# Tuning a nanobody against a Dabb family protein

The target is a Dabb family protein from Oceanispirochaeta, possibly a single domain of it: MIKHVVMWTLKDKTKAEELKKAIDSMKGKISSLTDIECGINYNENADCDLVLISMHKTRQDLDAYQVDPIHKEVGVLIGGSVSSRHAVDFEY

The starting binder is a 125-residue nanobody: EVQLLESGGGLVQPGGSLRLSCAASGRTFSTYLMGWFRQAPGKGREFVATISENSGFTYYGDSVKGRFTISRDNSKNTAYLQMNSLRAEDTAVYYCAAIGNYRGGDNIEELFNYWGQGTQVTVSS

The predicted pose of the binder on its target:
Amino acid sequence: MIKHVVMWTLKDKTKAEELKKAIDSMKGKISSLTDIECGINYNENADCDLVLISMHKTRQDLDAYQVDPIHKEVGVLIGGSVSSRHAVDFEY
Amino acid sequence: EVQLLESGGGLVQPGGSLRLSCAASGRTFSTYLMGWFRQAPGKGREFVATISENSGFTYYGDSVKGRFTISRDNSKNTAYLQMNSLRAEDTAVYYCAAIGNYRGGDNIEELFNYWGQGTQVTVSS
């Protein structure tokens, strides 16, 4: 099993709910995506504003998720809204 | 593995229109999300527009929303940018770009893996 964790800072923090809705909308629509969760930071002293946690059965499924057309569309919306990105992928 | 070539740039008066084309070769065009960027003299590259593989999703930069329209014809391996109501500030080199392999990034520009050489658009009286 693979977890893919991405944290972003937003150019405009008021967009967080919109981006969360876009991320949540992928759940159940991509066969290589086992599950997905999006959180909005509540702590004003934290480094990042938004987190995505996705789960995949295999490393190959994570790769397939990354090139899925639905993911690319959401990726463009996120890319237009963020000023930094940090990611980690791990087996569990 | 896709090569991109822009055309259709030129000199146009304020308020005028121009249509840019981006011809793709090398791989199946229908598998790429296509986009347009521009770079004015002395400035960084600015996102203009993007269109999904099946044309079901479009997204525009704030400065061009309502004036520019991105489209594609997968049978001709070509993406288009229709530019209406042109202003002096639209003067730039316009680049076609594509997303094949998504890796994420700190900004929208870093999402695009493939780039054309650019075509000059000059809006001047």
């Amino acid at each position: 099993m693979i977890k893919h964790v991405v944290m972003w800072t937003l150019k405009d923090k008021t967009k967080a709910e919109e981006l969360k809705k876009a991320i949540d909308s992928m759940k159940g629509k991509i066969s290589s995506l086992t599950d997905i969760e999006c959180g909005i930071n509540y702590n004003e002293n934290a480094d990042c504003d938004l987190v995505l946690i996705s789960m995949h059965k295999t490393r190959q499924d994570l790769d397939a998720y990354q090139v899925d057309p639905i993911h690319k569309e959401v990726g463009v919306l996120i890319g237009g809204s963020v000023s930094s990105r940090h990611a980690v992928d791990f087996e569990y | 593995e896709v090569q991109l070539l822009e055309s259709g740039g030129g000199l146009v008066q304020p308020g005028g229109s121009l249509r840019l084309s981006c011809a793709a070769s090398g791989r199946t065009f229908s598998t790429y999300l296509m986009g347009w960027f521009r770079q004015a003299p002395g400035k960084g590259r600015e996102f203009v527009a993007t269109i999904s593989e099946n044309s079901g999703f479009t997204y525009y930069g704030d400065s061009v929303k309502g004036r520019f329209t991105i489209s594609r014809d997968n049978s001709k391996n070509t993406a288009y940018l229709q530019m209406n109501s042109l202003r002096a500030e639209d003067t730039a080199v316009y680049y076609c770009a594509a997303i094949g392999n998504y890796r994420g990034g700190d900004n929208i520009e870093e999402l695009f893996n493939y780039w054309g050489q650019g075509t000059q658009v000059t809006v001047s009286s």

The site is mostly helical, running from target D63 to G80 and continuing through a loop at V82 into a strand at S83 to R85. The nanobody's CDR1 and CDR2 loops gather around target P69, K72, E73, V76 and L77, while CDR3 reaches across the helical surface to the strand. Residues are numbered sequentially along each chain, without an antibody numbering scheme.

All structures here, and all verdicts on whether binding rises, falls or holds, come from computation rather than measurement. Each design makes one substitution in the working design, the best so far, and is compared with it.

## I108N

With I108N, predicted binding is greatly reduced. The binder's I108, in CDR3, lies against target G79 and G80 and forms a backbone-to-backbone hydrogen bond with G79. With asparagine there, the model cannot place the nanobody reliably. Glycines leave the target's backbone exposed, and a small polar amide probably covers it less well than isoleucine.

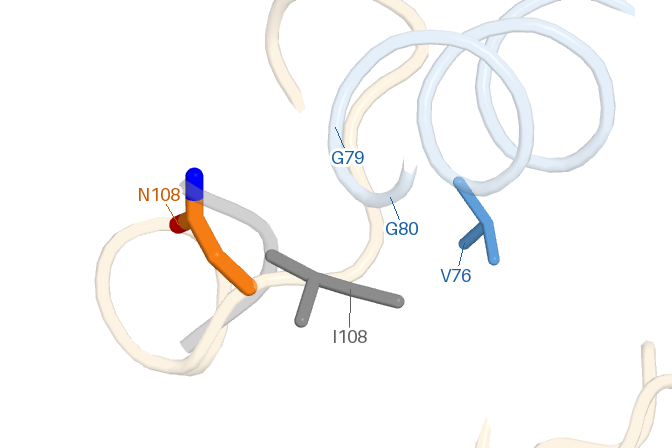
I108N overlaid on the earlier pose near target V76, G79 and G80, with the old side chain gray, the new one orange and target residues blue. The close-ups each come from a single predicted structure, whose polar contacts are dashed; a bond that most other predictions lack is treated as absent in the text.

## I108P

I108P is strongly disfavored by the calculation. Again no dependable complex emerges to compare with isoleucine's contacts at target G79 and G80. Proline is nonpolar, but it constrains the loop and has no backbone NH, so it may be unable to preserve the pairing with G79.

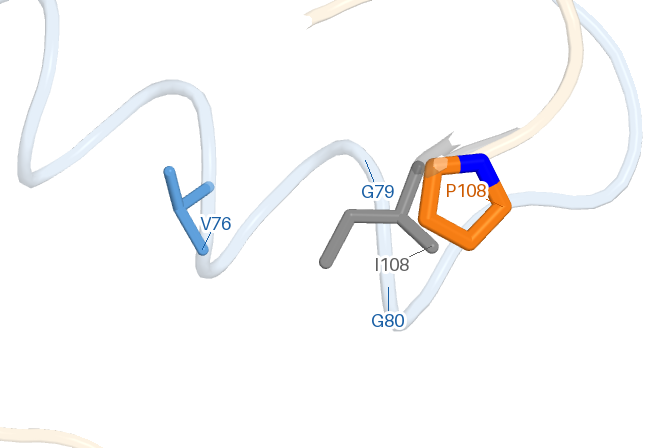
I108P beside target V76, G79 and G80.

## Y102R

Y102R sends computed binding down. Tyrosine at this CDR3 position rests against target Q66, H71 and G75, whereas arginine only grazes V67. Binder R103 picks up contact with Q66, but both R103 and D106 lose their hydrogen bonds to target R85, and D106 leaves S84. The ring seems to seat this stretch of the loop in a way a flexible, charged chain cannot.

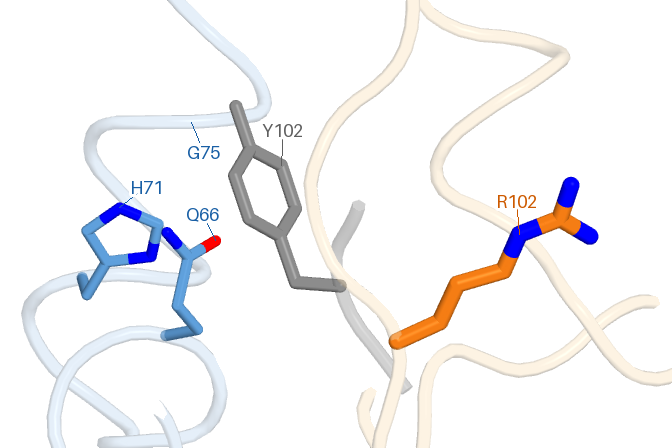
Y102R with target Q66, H71 and G75.

## I99L

For I99L, predicted binding is much improved. Both isomers, early in CDR3, lie against target K72, and the leucine design adds a backbone hydrogen bond to it. Elsewhere, binder F57 loses contact with target V76, and binder R103 its hydrogen bond to R85. Moving the side-chain branch away from the backbone may let the loop settle better around the lysine, though the contacts hardly account for so large a gain. L99 enters the working design.

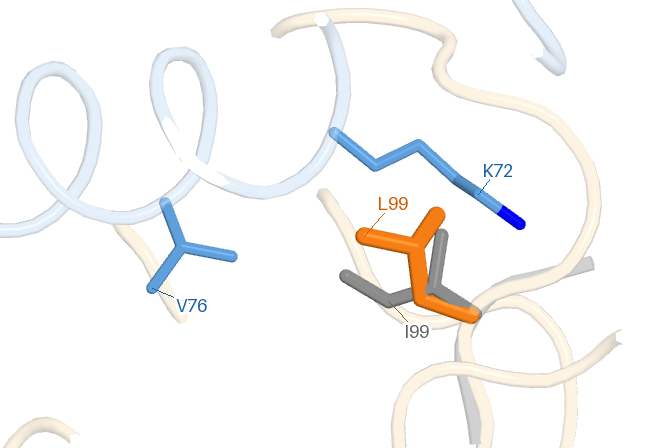
I99L near target K72 and V76.

## N101R

N101R is favored by the calculation. The binder's asparagine, in CDR3, meets only target V67. Arginine keeps that contact, adds Q66 and forms a salt bridge with D63. Its length and positive charge appear well suited to reaching this acidic edge of the site. The working design now carries I99L+N101R.

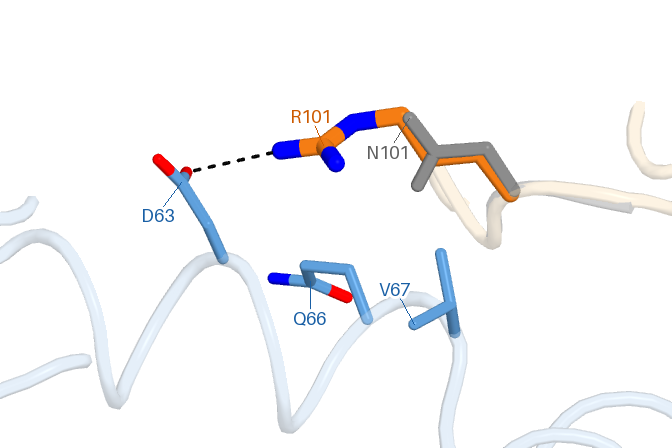
N101R alongside target D63, Q66 and V67.

## F57W

F57W leaves predicted binding essentially unchanged. In CDR2, phenylalanine touches target E73 and L77, while tryptophan touches E73 and V76. The larger ring exchanges one hydrophobic neighbor for another, apparently an even trade, and F57 stays.

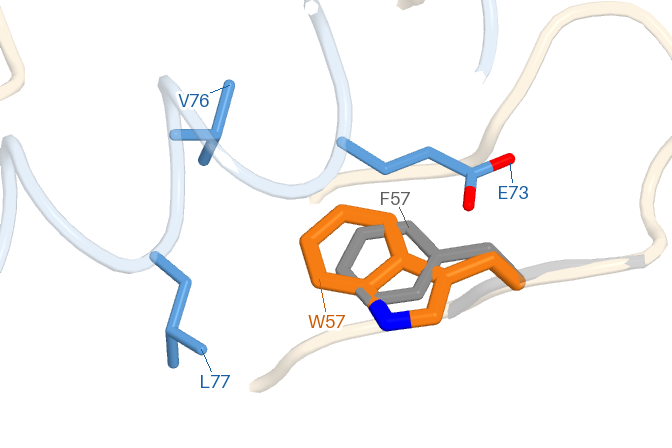
F57W with target E73, V76 and L77.

## F112Y

After F112Y, computed binding is about where it was. This phenylalanine, late in CDR3, has no consistent contact with the target at this stage, and tyrosine merely brushes target V76. Binder L99 loses its backbone hydrogen bond to K72 at no evident cost. The added hydroxyl seems tolerated without being useful, so F112 is retained.

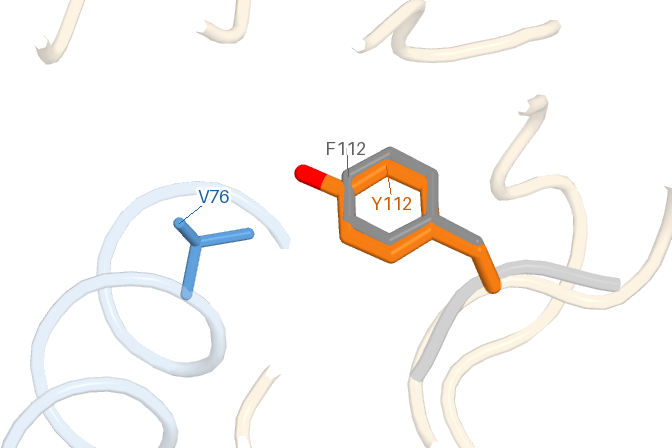
F112Y next to target V76.

## L111V

Computed binding goes up with L111V. Leucine in this CDR3 position presses against target V76, while the shorter valine only skims G75, V76 and G79.

The gains appear elsewhere. Binder F112 now meets V76, L33 reaches target E73, and R101 adds a hydrogen bond to the backbone of D63 while giving up Q66. A smaller side chain plausibly lets its neighbors fit more closely. The working design becomes I99L+N101R+L111V.

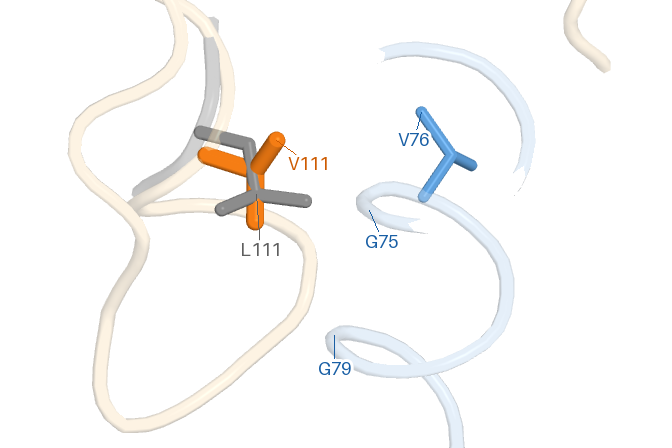
L111V near target G75, V76 and G79.

## L33Y

L33Y reduces predicted binding. The CDR1 leucine sits against target K72, E73 and V76. Tyrosine keeps those contacts and adds hydrogen bonds to the backbone of P69 and E73, while binder Y59 and R101 also gain some packing.

Against that, binder S52 loses E73, L99 its hydrogen bond to K72, and R101 its hydrogen bond to the D63 backbone. The bulkier ring may push neighboring loops out of place, costing more than its own bonds provide.

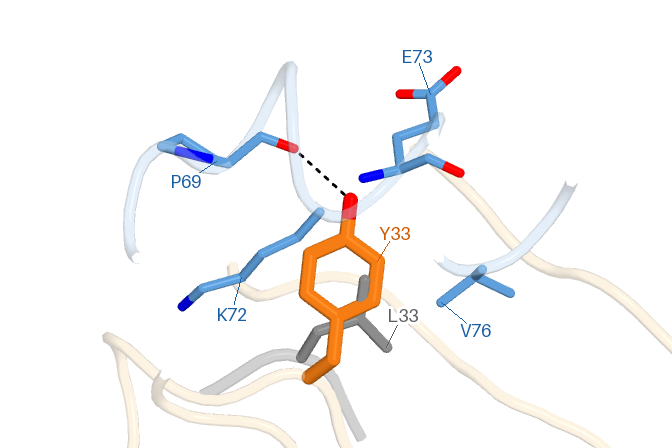
L33Y among target P69, K72, E73 and V76.

## I108F

The calculation disfavors I108F. Phenylalanine reproduces the contacts isoleucine now makes with target V76, G79 and G80, including the G79 backbone pairing. However, binder F112 loses V76, Y102 loses packing with Q66, and R101 loses its hydrogen bond to the D63 backbone. A hydrophobic ring does less harm here than asparagine or proline did, but its bulk probably shifts the rest of CDR3.

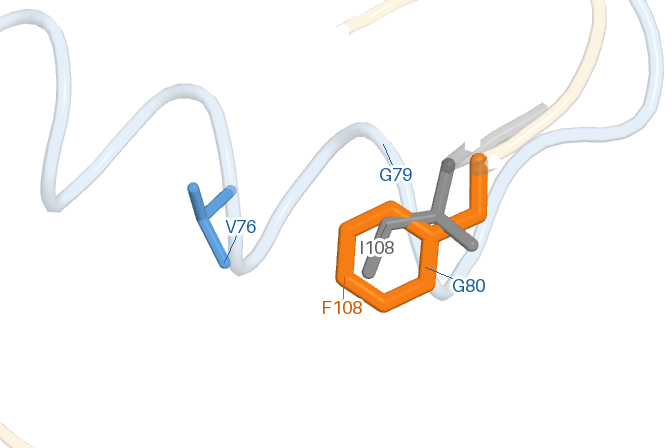
I108F beside target V76, G79 and G80.

## Y102S

Y102S brings a steep drop in computed binding. In the working design, the tyrosine covers target Q66, H71 and G75 and pairs its backbone with that of Q66. The serine version yields no trustworthy binding geometry. Serine keeps a hydroxyl but little else, which, together with the arginine result, suggests that the broad aromatic surface is what matters.

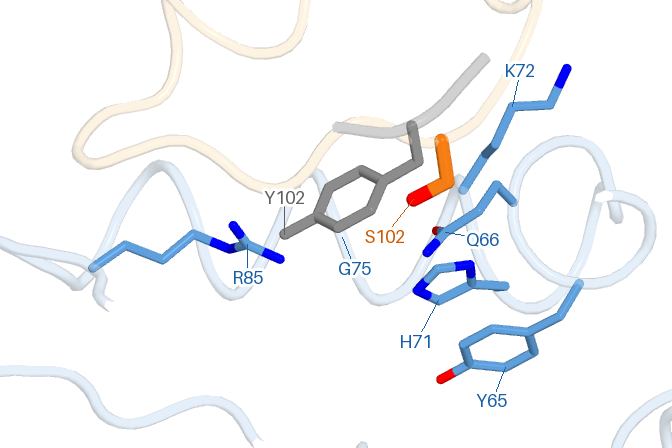
Y102S superimposed on the earlier pose, with target residues including Q66, H71 and G75.

## F112Q

With F112Q, predicted binding falls sharply. Since L111V, the binder's phenylalanine has been in contact with target V76, and with glutamine the placement of the nanobody becomes uncertain. Tyrosine was tolerated even when this position had little contact, so the ring may also support the shape of CDR3, something a flexible polar chain would do poorly.

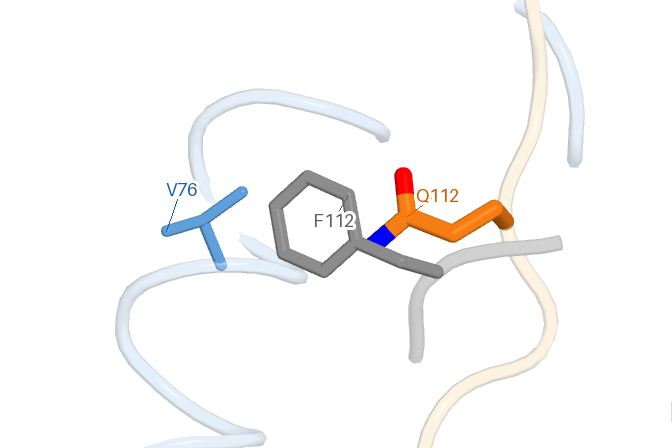
F112Q next to target V76.

## S52G

S52G makes no real difference to predicted binding. The CDR2 serine lies against target E73, and glycine keeps only a faint contact. Binder L99 again loses its hydrogen bond to K72 without a penalty, so neither interaction looks essential. The working design keeps S52.

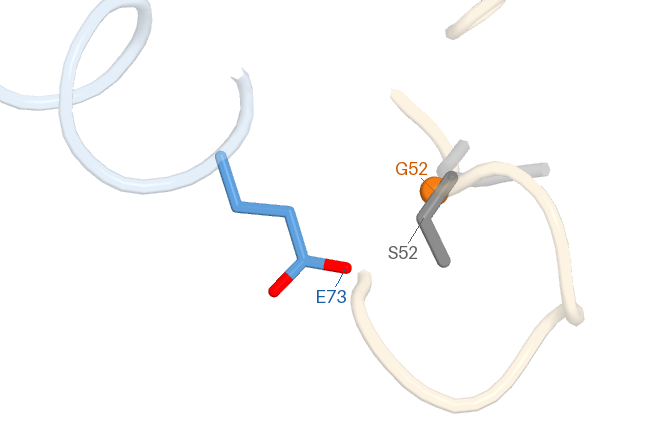
S52G near target E73.

## L99R

L99R is heavily disfavored by the calculation. Leucine nestles against target K72 and hydrogen-bonds to it through the backbone, but arginine leaves the model without a convincing complex. A long, positively charged side chain beside a lysine is a likely mismatch in both shape and charge.

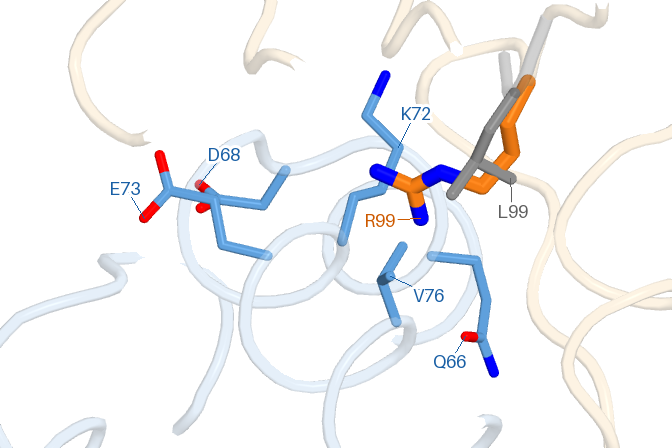
L99R overlaid on the earlier pose, with target Q66, D68, K72, E73 and V76.

## D106Y

D106Y lowers computed binding. The CDR3 aspartate touches target S84 and hydrogen-bonds to the backbone of R85. Tyrosine lies against both residues but lacks that bond. Binder R103 also loses its hydrogen bond to R85, Y102 its packing with Q66, and I108 its packing with G79. The strand appears to suit a short hydrogen-bond acceptor better than a large ring.

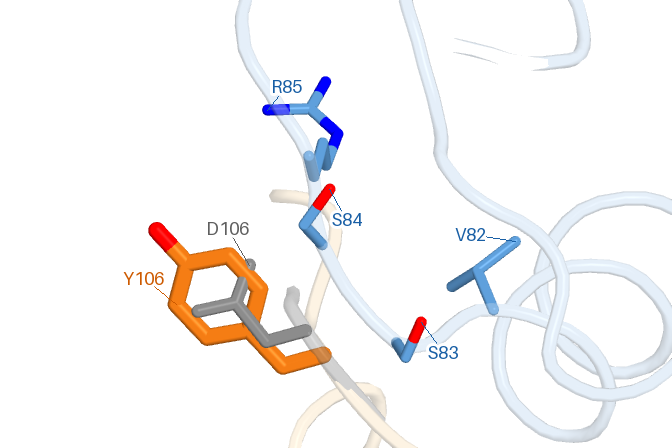
D106Y along target V82, S83, S84 and R85.

## F112V

For F112V, predicted binding is greatly reduced. Phenylalanine's contact with target V76 gives way to a complex that cannot be modelled with confidence. Valine is hydrophobic, yet it fares badly just as glutamine did. Only tyrosine has matched phenylalanine, pointing to a need for the size and shape of an aromatic ring.

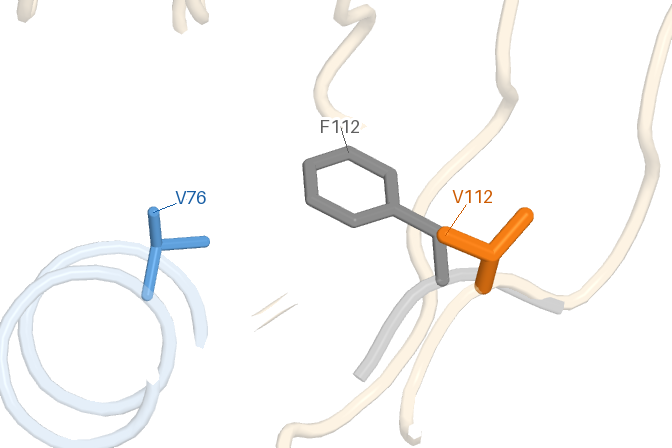
F112V superimposed on the earlier pose beside target V76.

## G104Y

Computed binding goes down markedly with G104Y. The CDR3 glycine makes only glancing contact with target R85. Tyrosine spreads over V82, S84 and R85 and hydrogen-bonds to the R85 backbone.

Meanwhile binder R103 loses its own bond to R85, D106 leaves S84, and R101 trades its D63 backbone bond for contact with Q66. Glycine may permit a loop conformation that tyrosine disrupts, outweighing the extra surface covered.

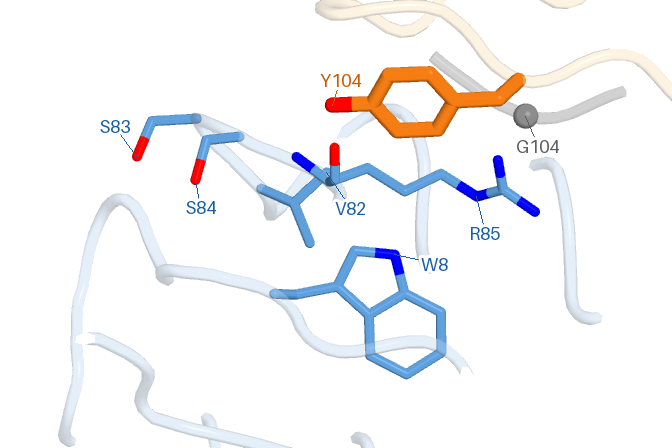
G104Y with target W8, V82, S83, S84 and R85.

## L99Y

L99Y cuts predicted binding severely. No reliable pose is found for tyrosine, whereas leucine offered both packing and a backbone hydrogen bond at target K72. Since arginine also fared badly and even isoleucine trailed leucine, the space beside the lysine probably demands a closely matched aliphatic shape.

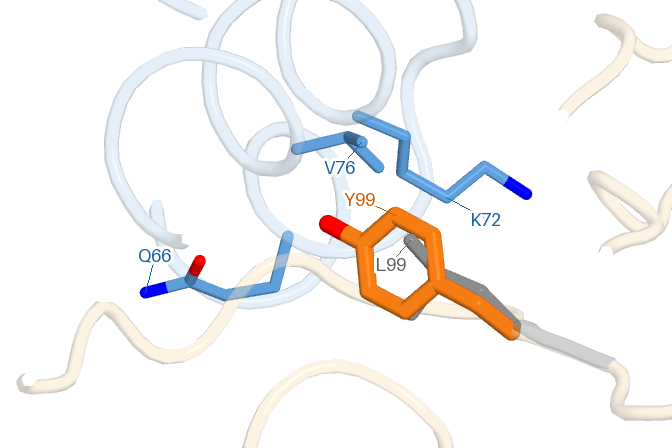
L99Y overlaid on the earlier pose near target Q66, K72 and V76.

## What this target wants from a binder

The best design overall is I99L+N101R+L111V, with all its substitutions in CDR3. Its modelled interface is confident, and its predicted binding is much improved over the start.

Its sequence is: EVQLLESGGGLVQPGGSLRLSCAASGRTFSTYLMGWFRQAPGKGREFVATISENSGFTYYGDSVKGRFTISRDNSKNTAYLQMNSLRAEDTAVYYCAALGRYRGGDNIEEVFNYWGQGTQVTVSS

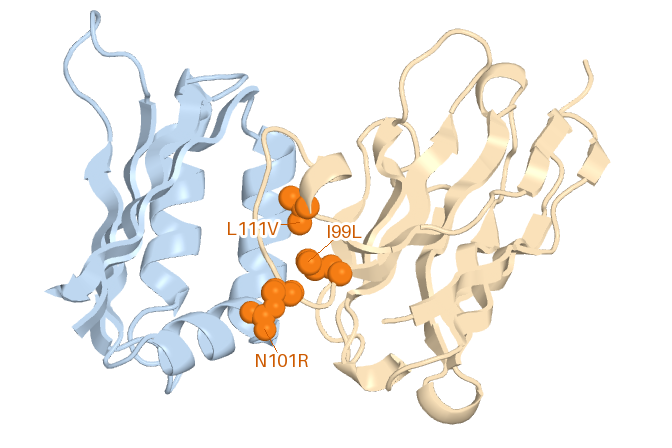
The final complex, with the target pale blue, the binder pale orange and the side chains that differ from the start as orange spheres.

The modelled interface centers on target K72 and V76. Binder T31, L99 and G100 offer backbone hydrogen bonds to K72, and E53 supplies a salt bridge, while binder L33, T50, I108 and F112 surround V76. Here the predictions favor moderately sized aliphatic side chains: leucine at binder positions 33 and 99, isoleucine at 108 over target G79 and G80, and the smaller valine at 111.

They favor aromatic rings at binder 102, where tyrosine covers target Q66, H71 and G75, and at 112, where phenylalanine is kept and tyrosine was tolerated. At the edges, they favor arginine at binder 101 facing target D63, and aspartate at 106 facing the R85 backbone, with glycine nearby at 104. Binder positions 52 and 57 look more forgiving, though each saw only one substitution.

The predictions argue against removing the rings at binder 102 and 112, placing charge at 99, or putting asparagine or proline at 108. They also disfavor new rings at 33, 99, 104, 106 and 108. A larger side chain can add contacts of its own and still lower computed binding, so judge each substitution by what happens across the whole interface.